# An antibody Fv on the helical face of a Campylobacter signalling protein

The surface covered by this antibody Fv lay on the helices of an MCP-domain signal transduction protein from Campylobacter. Exposed isoleucines, leucines and a methionine sat there among aspartates, serines and several basic side chains.

The target sequence: MEAIEKIKKIDEAIDNVLSNLGNGIEIKEYYIDNIRIVKRSPLELIQELRRIKKLIISDMQKQKKSFKFIFGDSF

The starting binder: VH: QVQLVQSGAEVKKPGASVKVSCKASGYNFISKAINWMRQAPGQGLEWMGWIHPFFRTTTYADKFQGRVTFTLDTSISTAYMELSRLRSDDTAVYYCARALFQFIPILAYWGQGTLVTVSS VL: DVVMTQSPLSLPVTLGQPASISCRSSQSLLDDDGNYYVHWYLQKPGQSPQLLIYLVSFRDSGVPDRFSGSGSGTDFTLKISRVEAEDVGVYYCMQSLKLPPTFGQGTKLEIK

The predicted pose of the binder on its target:
């Protein structure tokens, strides 16, 4: 998945957590690239999603030419 | 598609107040902050602050603190900016905008602007 | 407040020629995670500003690839590889790392 599409999906997940919390429904987990993120509260999940978004932005800005290898390889 | 539609132009006298509306559509209104900017005639853009509809938290730029108030009516997906004790140098086009992403003011969606003229 | 200084303020360009707009901040815009939060807007005559470039170098949806952005530290640049008539307007850089977010004073691009 391209990095900008990951950022968009994470942002949509934050929107979804807020919308459901407004209806009294607590979302505490999220899946990306077969990794499950589970938190104790919806607000902690949002904070983690914000942190991950910042890390993806950092990778995009630092290593544009080598970015493909980071996400396409085992490591 | 995200749209922001603002109220019409206003003419005010010094000392009055003005309230500009910004009606949002095409997304879940409570999920994203509304930013307010202004632009004096022939001048650049100036950020006035933002309000988040879910958290109801506001940040006002120091320059406007004490004179500006942001409010919401979530039942009609509308944000309001009220500026009081108007002066002639408050003559400007006022814009609302929504960010592209949560928590970063990358202003992707703009209202059409509202001209507020303050004159004697 | 972070001051964003654009140059030039007036930019007459011949159609089909490149254009370059500089934006310099009064302090480093590098955050703790190594990120820069600098964005570029175009305000065409009689219109609202529109987003062109965000996060230094990423084009917004529908923005032609003749627009590109780059920079680091305090120095940021918007480039137009071949200016077209529809590119006329005022270009603003913006930083959104430090409160308040601040705009450059604008660069008026016009066809000569």
């Amino acid at each position: 998945m391209e990095a900008i599409e990951k950022i968009k999906k994470i942002d949509e997940a934050i929107d979804n957590v807020l919308s459901n919390l407004g209806n009294g429904i607590e979302i505490k987990e999220y899946y990306i690239d077969n990794i499950r993120i589970v938190k104790r509260s919806p607000l902690e999940l949002i904070q983690e999603l914000r942190r991950i978004k910042k890390l993806i932005i950092s990778d995009m800005q630092k290593q544009k030419k080598s970015f493909k290898f980071i996400f396409g390889d085992s490591f | 598609q995200v749209q922001l539609v603002q109220s019409g132009a206003e003419v005010k006298k010094p000392g009055a107040s003005v309230k500009v509306s910004c009606k949002a559509s095409g997304y879940n209104f409570i999920s994203k902050a509304i930013n307010w900017m202004r632009q004096a005639p022939g001048q650049g853009l100036e950020w006035m602050g933002w309000i988040h509809p879910f958290f109801r938290t506001t940040t006002y730029a120091d320059k406007f603190q004490g004179r500006v108030t942001f409010t919401l009516d979530t039942s009609i997906s509308t944000a309001y900016m009220e500026l009081s004790r108007l002066r002639s140098d408050d003559t400007a086009v006022y814009y609302c905008a929504r960010a592209l992403f949560q928590f970063i003011p990358i202003l992707a969606y703009w209202g059409q602007g509202t001209l507020v003229t303050v004159s004697s | 407040d972070v001051v964003m200084t654009q140059s030039p303020l007036s930019l007459p360009v011949t159609l089909g020629q490149p254009a370059s707009i500089s934006c310099r901040s009064s302090q480093s815009l590098l955050d703790d995670d190594g990120n820069y939060y600098v964005h570029w807007y175009l305000q065409k005559p009689g219109q609202s500003p529109q987003l062109l470039i965000y996060l230094v170098s990423f084009r917004d949806s529908g923005v032609p690839d003749r627009f590109s952005g780059s920079g680091s530290g305090t120095d940021f640049t918007l480039k137009i590889s071949r200016v077209e008539a529809e590119d006329v307007g005022v270009y603003y850089c913006m930083q959104s790392l430090k409160l308040p977010p601040t705009f450059g004073q604008g660069t008026k691009l016009e066809i000569k």

Residues were numbered sequentially along each chain, without an antibody numbering scheme. Every structure and every shift in binding described here was computed, and none was measured.

The heavy chain lay mainly against target Ile7 to Leu21 and Leu43 to Lys53, while the light chain covered target Lys54 to Gln61 and reached Ile4. Each candidate carried one change to the best design so far, called the reference, and a change was carried forward only if predicted binding improved.

## The light-chain framework and loops

The first candidate carried light-chain Y54F, at a framework tyrosine that rested against target Ile4. The variant's predicted grip on the target was no tighter or looser than before. Phenylalanine kept the contact with Ile4, which suggested that the tyrosine hydroxyl added little. The starting design remained the reference.

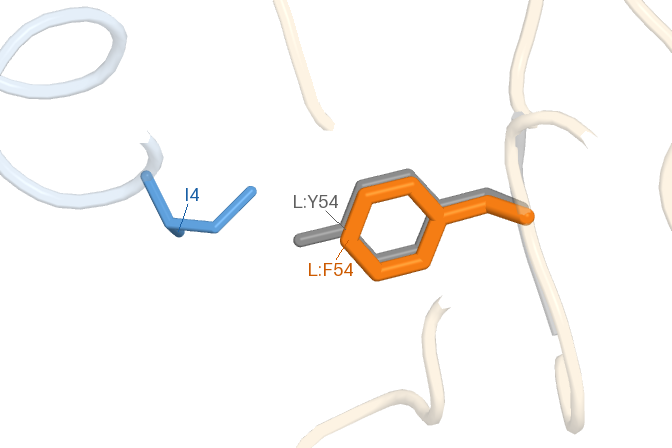
Light-chain Y54F is shown beside target Ile4, with the old side chain in gray, the new one in orange and the target in blue. Each close-up shows one of several predicted models, with close polar atoms joined by dashes; the description keeps to bonds found in a majority of the models.

Light-chain L97T replaced a CDR-L3 leucine that had no lasting contact with the target. After this change, the binder was predicted to hold on more tightly than the reference did. The smaller, more polar threonine made no lasting contact either, so the contacts did not explain the gain. This candidate became the reference.

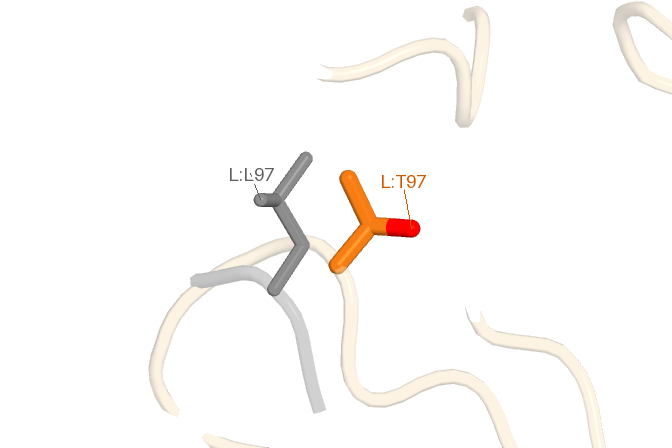
Light-chain L97T is shown with no target residue near enough to draw.

A change was next made in CDR-L1: light-chain Y36N, where the tyrosine's backbone formed a hydrogen bond to target Gln61. The predicted outcome for binding was no change. Asparagine kept that bond, as might be expected of an interaction made by the main chain. Elsewhere, light-chain Phe58 lost contact with target Ile4, at no evident cost.

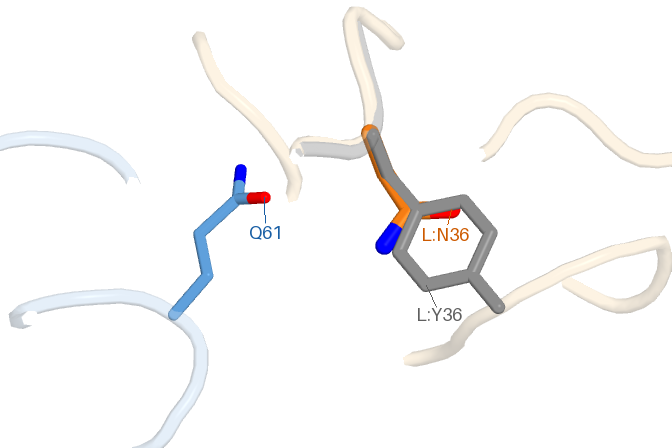
Light-chain Y36N is shown with target Gln61.

Light-chain N35Y altered the neighbouring asparagine, which hydrogen-bonded to the backbone of target Lys54 and Ser58 and lay against Ile57 and Ser58. Carrying this change, the binder was severely impaired in predicted binding relative to the reference. Tyrosine touched all three target residues but made neither hydrogen bond. The short amide probably had the right reach for the helix backbone, and contact from a bulky ring could not replace its bonds.

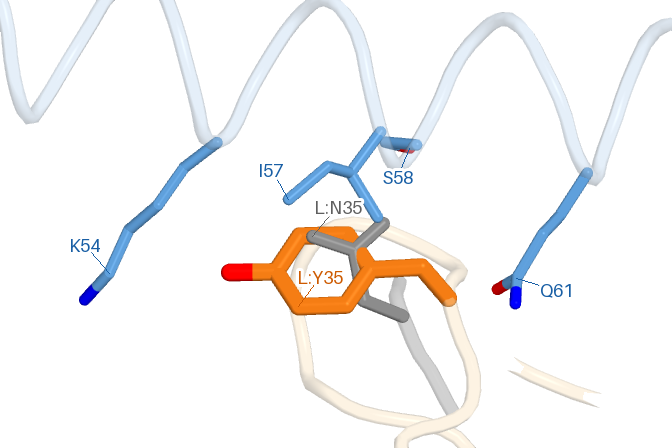
Light-chain N35Y is shown with target Lys54, Ile57, Ser58 and Gln61.

## The heavy chain near target Asp15 and Ile46

Heavy-chain S31R replaced a CDR-H1 serine that touched and hydrogen-bonded to target Asp15. The variant's modelled grip was looser than before. Arginine lay against target Asp15 and Ser19, with its hydrogen bond now going to Ser19. A few contacts appeared elsewhere, but heavy-chain Asn28 lost its bond to target Ser19, heavy-chain Lys32 its salt bridge to target Asp15, and heavy-chain Phe54 its contact with target Leu21. Although a positive charge can complement an aspartate, this long side chain seemed to unsettle its neighbours.

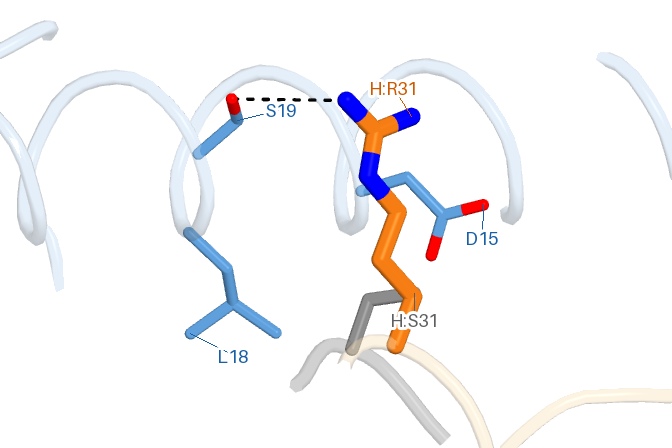
Heavy-chain S31R is shown with target Asp15, Leu18 and Ser19.

In CDR-H3, heavy-chain F103T removed a ring that sat against target Ile46 and Arg50. After this change, the binder was predicted to hold the target more loosely than the reference did. Threonine kept only the contact with Arg50. It was probably too short to span both residues and cover the hydrophobic isoleucine.

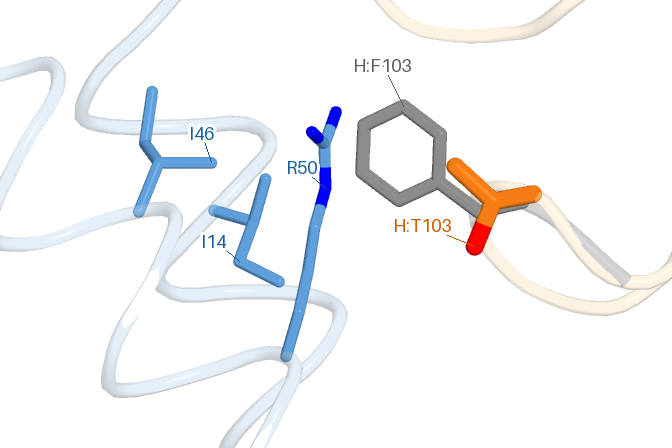
Heavy-chain F103T is shown with target Ile14, Ile46 and Arg50.

## CDR-L2 and CDR-H2

Another change was light-chain L55N, at a CDR-L2 leucine that nestled against target Ile57 and bonded through its backbone to target Gln61. The computed outcome for binding was a steep decline. The variant could not be placed reliably on the target, so its contacts were unknown. A plausible reason was that a polar amide, though similar to leucine in size, made a poor partner for isoleucine.

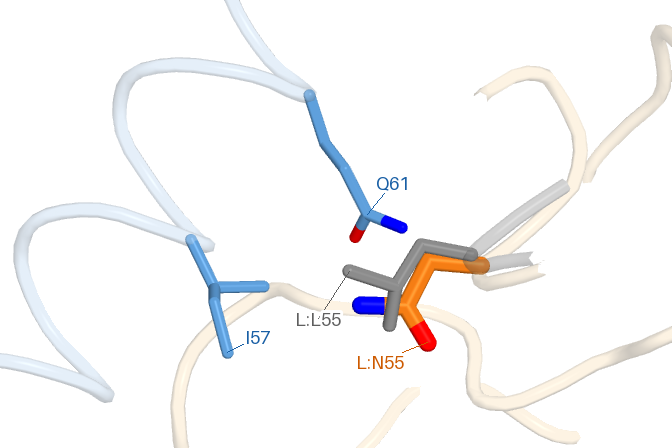
Light-chain L55N is shown with target Ile57 and Gln61, the variant laid onto the earlier design's pose.

Heavy-chain F54L changed a CDR-H2 phenylalanine that spanned target Leu18 and Leu21. With leucine there, the binder was impaired in predicted binding compared with the reference. The new side chain reached only Leu18. Contacts were also gained and lost farther away, with heavy-chain Phe103 parting from target Ile46. Hydrophobic character alone seemed insufficient here without the breadth of the ring.

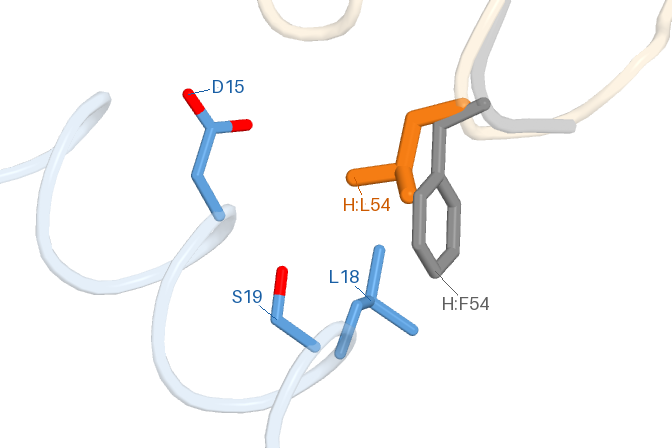
Heavy-chain F54L is shown with target Asp15, Leu18 and Ser19, the old binder laid onto the new pose.

## CDR-H1 and CDR-H3 along the target's N-terminal helix

Heavy-chain A33Y enlarged a CDR-H1 alanine that made no consistent contact with the target. The variant's predicted grip was tighter than before. Tyrosine made no consistent contact either, but CDR-H3 met the target differently. Heavy-chain Phe101 traded target Asp11 for Ile4, heavy-chain Gln102 gained a hydrogen bond to the backbone of target Asp11, and heavy-chain Phe103 reached target Ile14. Light-chain Phe58 meanwhile left target Ile4. The tyrosine may have helped indirectly by supporting CDR-H3, and it joined light-chain L97T in the reference.

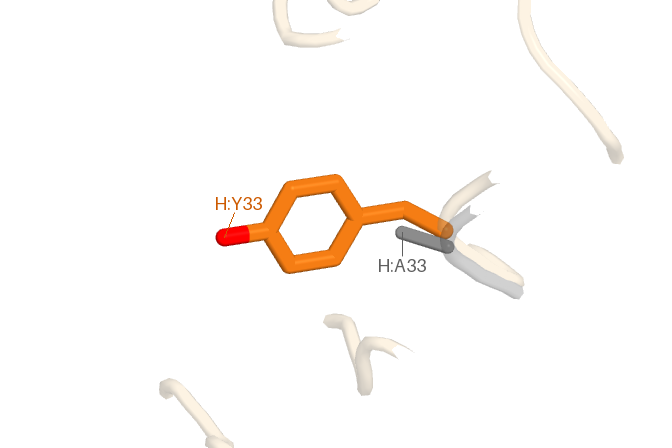
Heavy-chain A33Y is shown with no target residue close enough to appear.

Heavy-chain F101N replaced the CDR-H3 ring that now covered target Ile4 and Ile7. After this change, the binder was expected to hold on far more loosely than the reference did. No trustworthy bound arrangement emerged from which to read new contacts. A small polar side chain would presumably leave the two isoleucines without their hydrophobic cover.

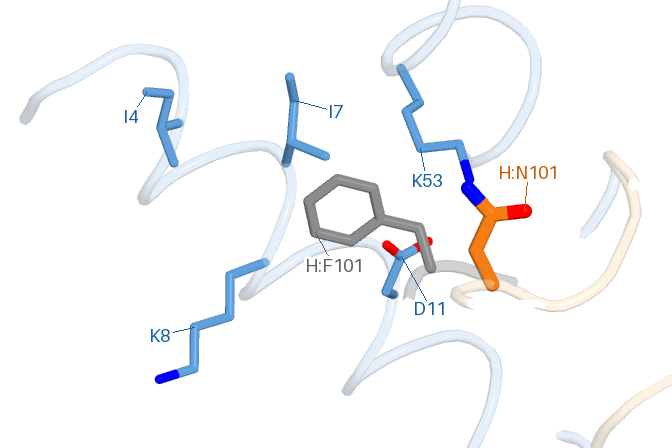
Heavy-chain F101N is shown with target Ile4, Ile7, Lys8, Asp11 and Lys53.

A change was then made in CDR-H1: heavy-chain N28K, at the asparagine that hydrogen-bonded to target Ser19. Predicted binding came out about the same. Lysine only grazed target Asp15 and Ser19, suggesting that the original bond contributed little, perhaps because water could take its place. Asparagine was retained.

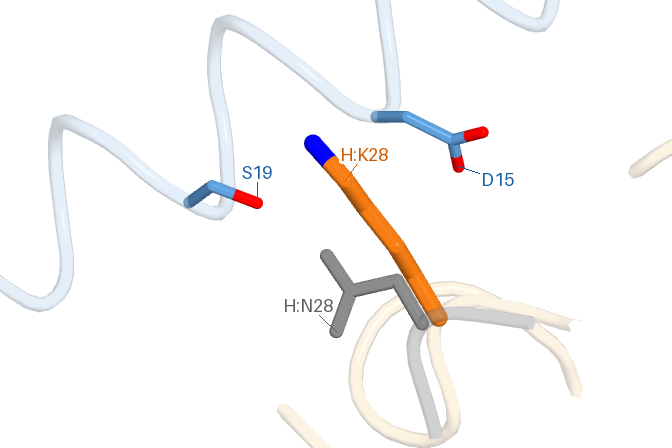
Heavy-chain N28K is shown with target Asp15 and Ser19.

Heavy-chain K32Y replaced a CDR-H1 lysine that had formed salt bridges with target Asp11 and Asp15 in the starting design but had no stable contact in the current reference. Carrying this change, the binder was improved in predicted binding. Tyrosine merely brushed the two aspartates, while heavy-chain Ile30 gained contact with target Leu18 and heavy-chain Ser31 lost its packing against target Asp15. The benefit may have come from a resettling of the loop. This candidate became the reference.

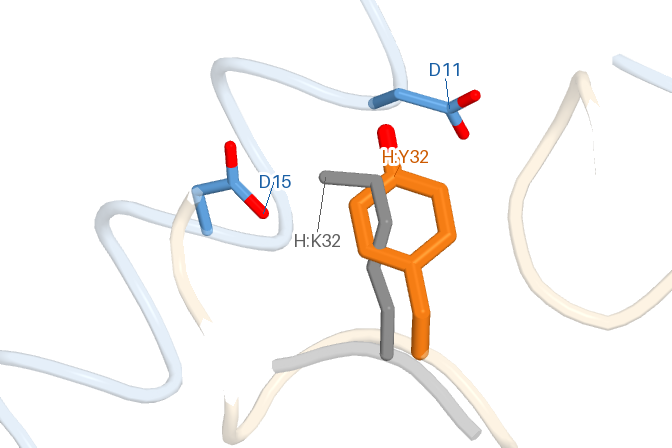
Heavy-chain K32Y is shown with target Asp11 and Asp15.

## Around the rim of the interface

Light-chain S57W put a large ring in place of a CDR-L2 serine that only just reached target Lys64. The variant's computed grip was neither tighter nor looser than before. Tryptophan lay against target Gln61, Lys64 and Lys65, and light-chain Gly34 and Tyr36 also gained contacts with target Lys65. Covering these flexible, polar side chains may have cost as much as it returned. The change was not kept.

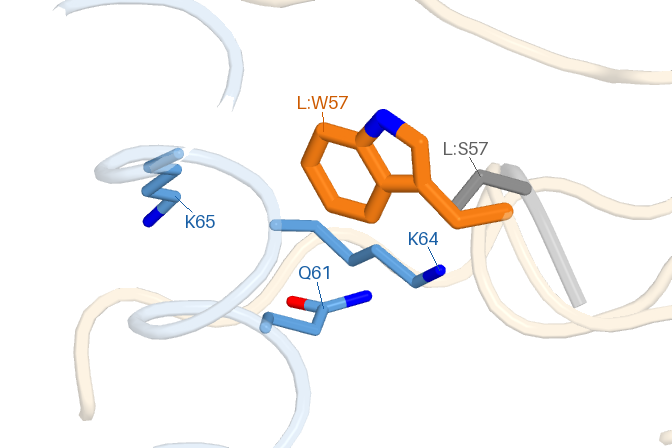
Light-chain S57W is shown with target Gln61, Lys64 and Lys65.

Heavy-chain I30F altered the CDR-H1 isoleucine that now leaned on target Leu18. After this change, the binder was predicted to hold on about as tightly as the reference did. Phenylalanine scarcely met Leu18, so close packing at this position appeared to be dispensable. Isoleucine stayed.

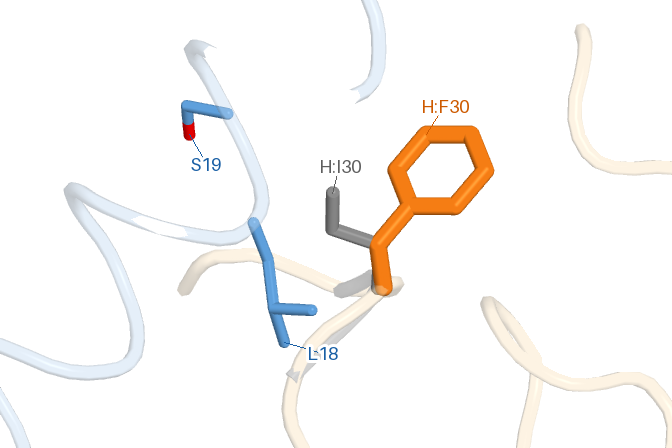
Heavy-chain I30F is shown with target Leu18 and Ser19.

The change light-chain Y36T returned to the tyrosine whose backbone bonded to target Gln61. The modelled outcome for binding was no change. Threonine preserved the bond just as asparagine had, supporting the inference that this position acted mainly through its backbone.

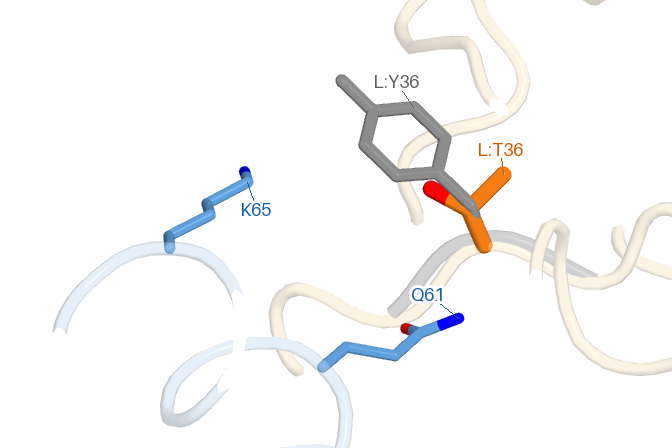
Light-chain Y36T is shown with target Gln61 and Lys65.

Light-chain L99E introduced a negative charge at a CDR-L3 leucine with no persistent target contact. Carrying it, the binder was unchanged in predicted binding relative to the reference. Glutamate also stayed clear of the target, probably too far away for its charge to matter, and it was not carried forward.

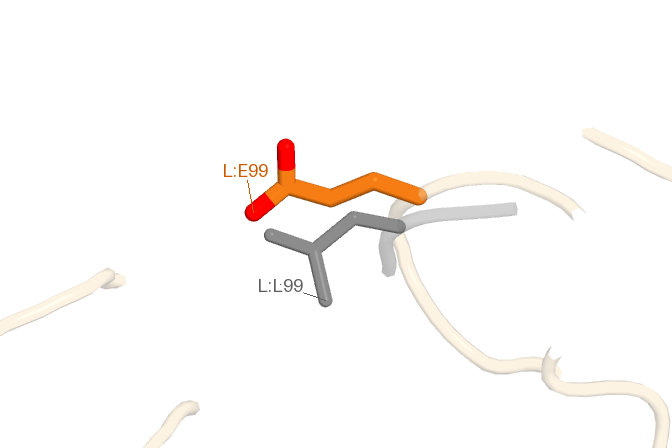
Light-chain L99E is shown with no target residue in drawing range.

## The interface as a whole

The best design overall combined light-chain L97T with heavy-chain A33Y and K32Y. It was predicted to bind far better than the starting design, and its interface was modelled with confidence.

Its sequence: VH: QVQLVQSGAEVKKPGASVKVSCKASGYNFISYYINWMRQAPGQGLEWMGWIHPFFRTTTYADKFQGRVTFTLDTSISTAYMELSRLRSDDTAVYYCARALFQFIPILAYWGQGTLVTVSS VL: DVVMTQSPLSLPVTLGQPASISCRSSQSLLDDDGNYYVHWYLQKPGQSPQLLIYLVSFRDSGVPDRFSGSGSGTDFTLKISRVEAEDVGVYYCMQSTKLPPTFGQGTKLEIK

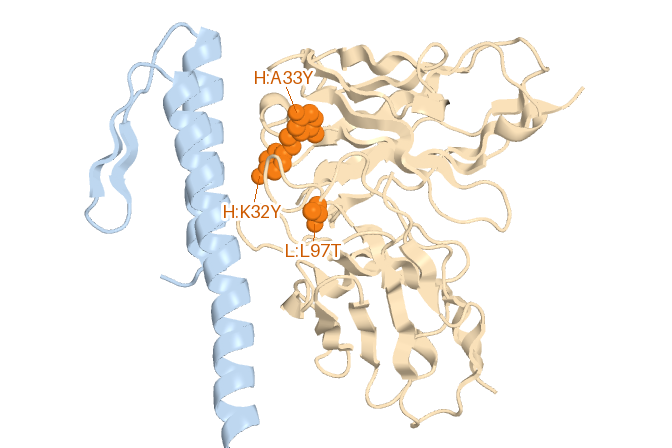
The whole final complex is shown with the target in pale blue, the binder in pale orange and the side chains that differ from the start as orange spheres.

The predictions favored substantial hydrophobic side chains over the target's exposed leucines and isoleucines. Heavy-chain Phe101 covered target Ile4 and Ile7, heavy-chain Phe103 covered target Ile14, Ile46 and Arg50, and heavy-chain Phe54 covered target Leu18 and Leu21. Light-chain Leu55 did the same for target Ile57. Short polar residues were favored at light-chain Asn35, which bonded to the target's backbone, and at heavy-chain Ser31, which bonded to target Asp15. Heavy-chain Phe55 and Gln102 and light-chain Asp33 and Phe58 also met the target but were never varied.

The predicted gains came from positions with little or no direct contact: tyrosines at heavy-chain 32 and 33, and threonine at light-chain 97. The changes tried at heavy-chain 28 and 30 and light-chain 36, 54, 57 and 99 were tolerated without benefit, even when they added contacts. The predictions argued against shrinking the three tested phenylalanines, putting polar side chains against the target's isoleucines, or forcing bulky residues into the places held by light-chain Asn35 and heavy-chain Ser31.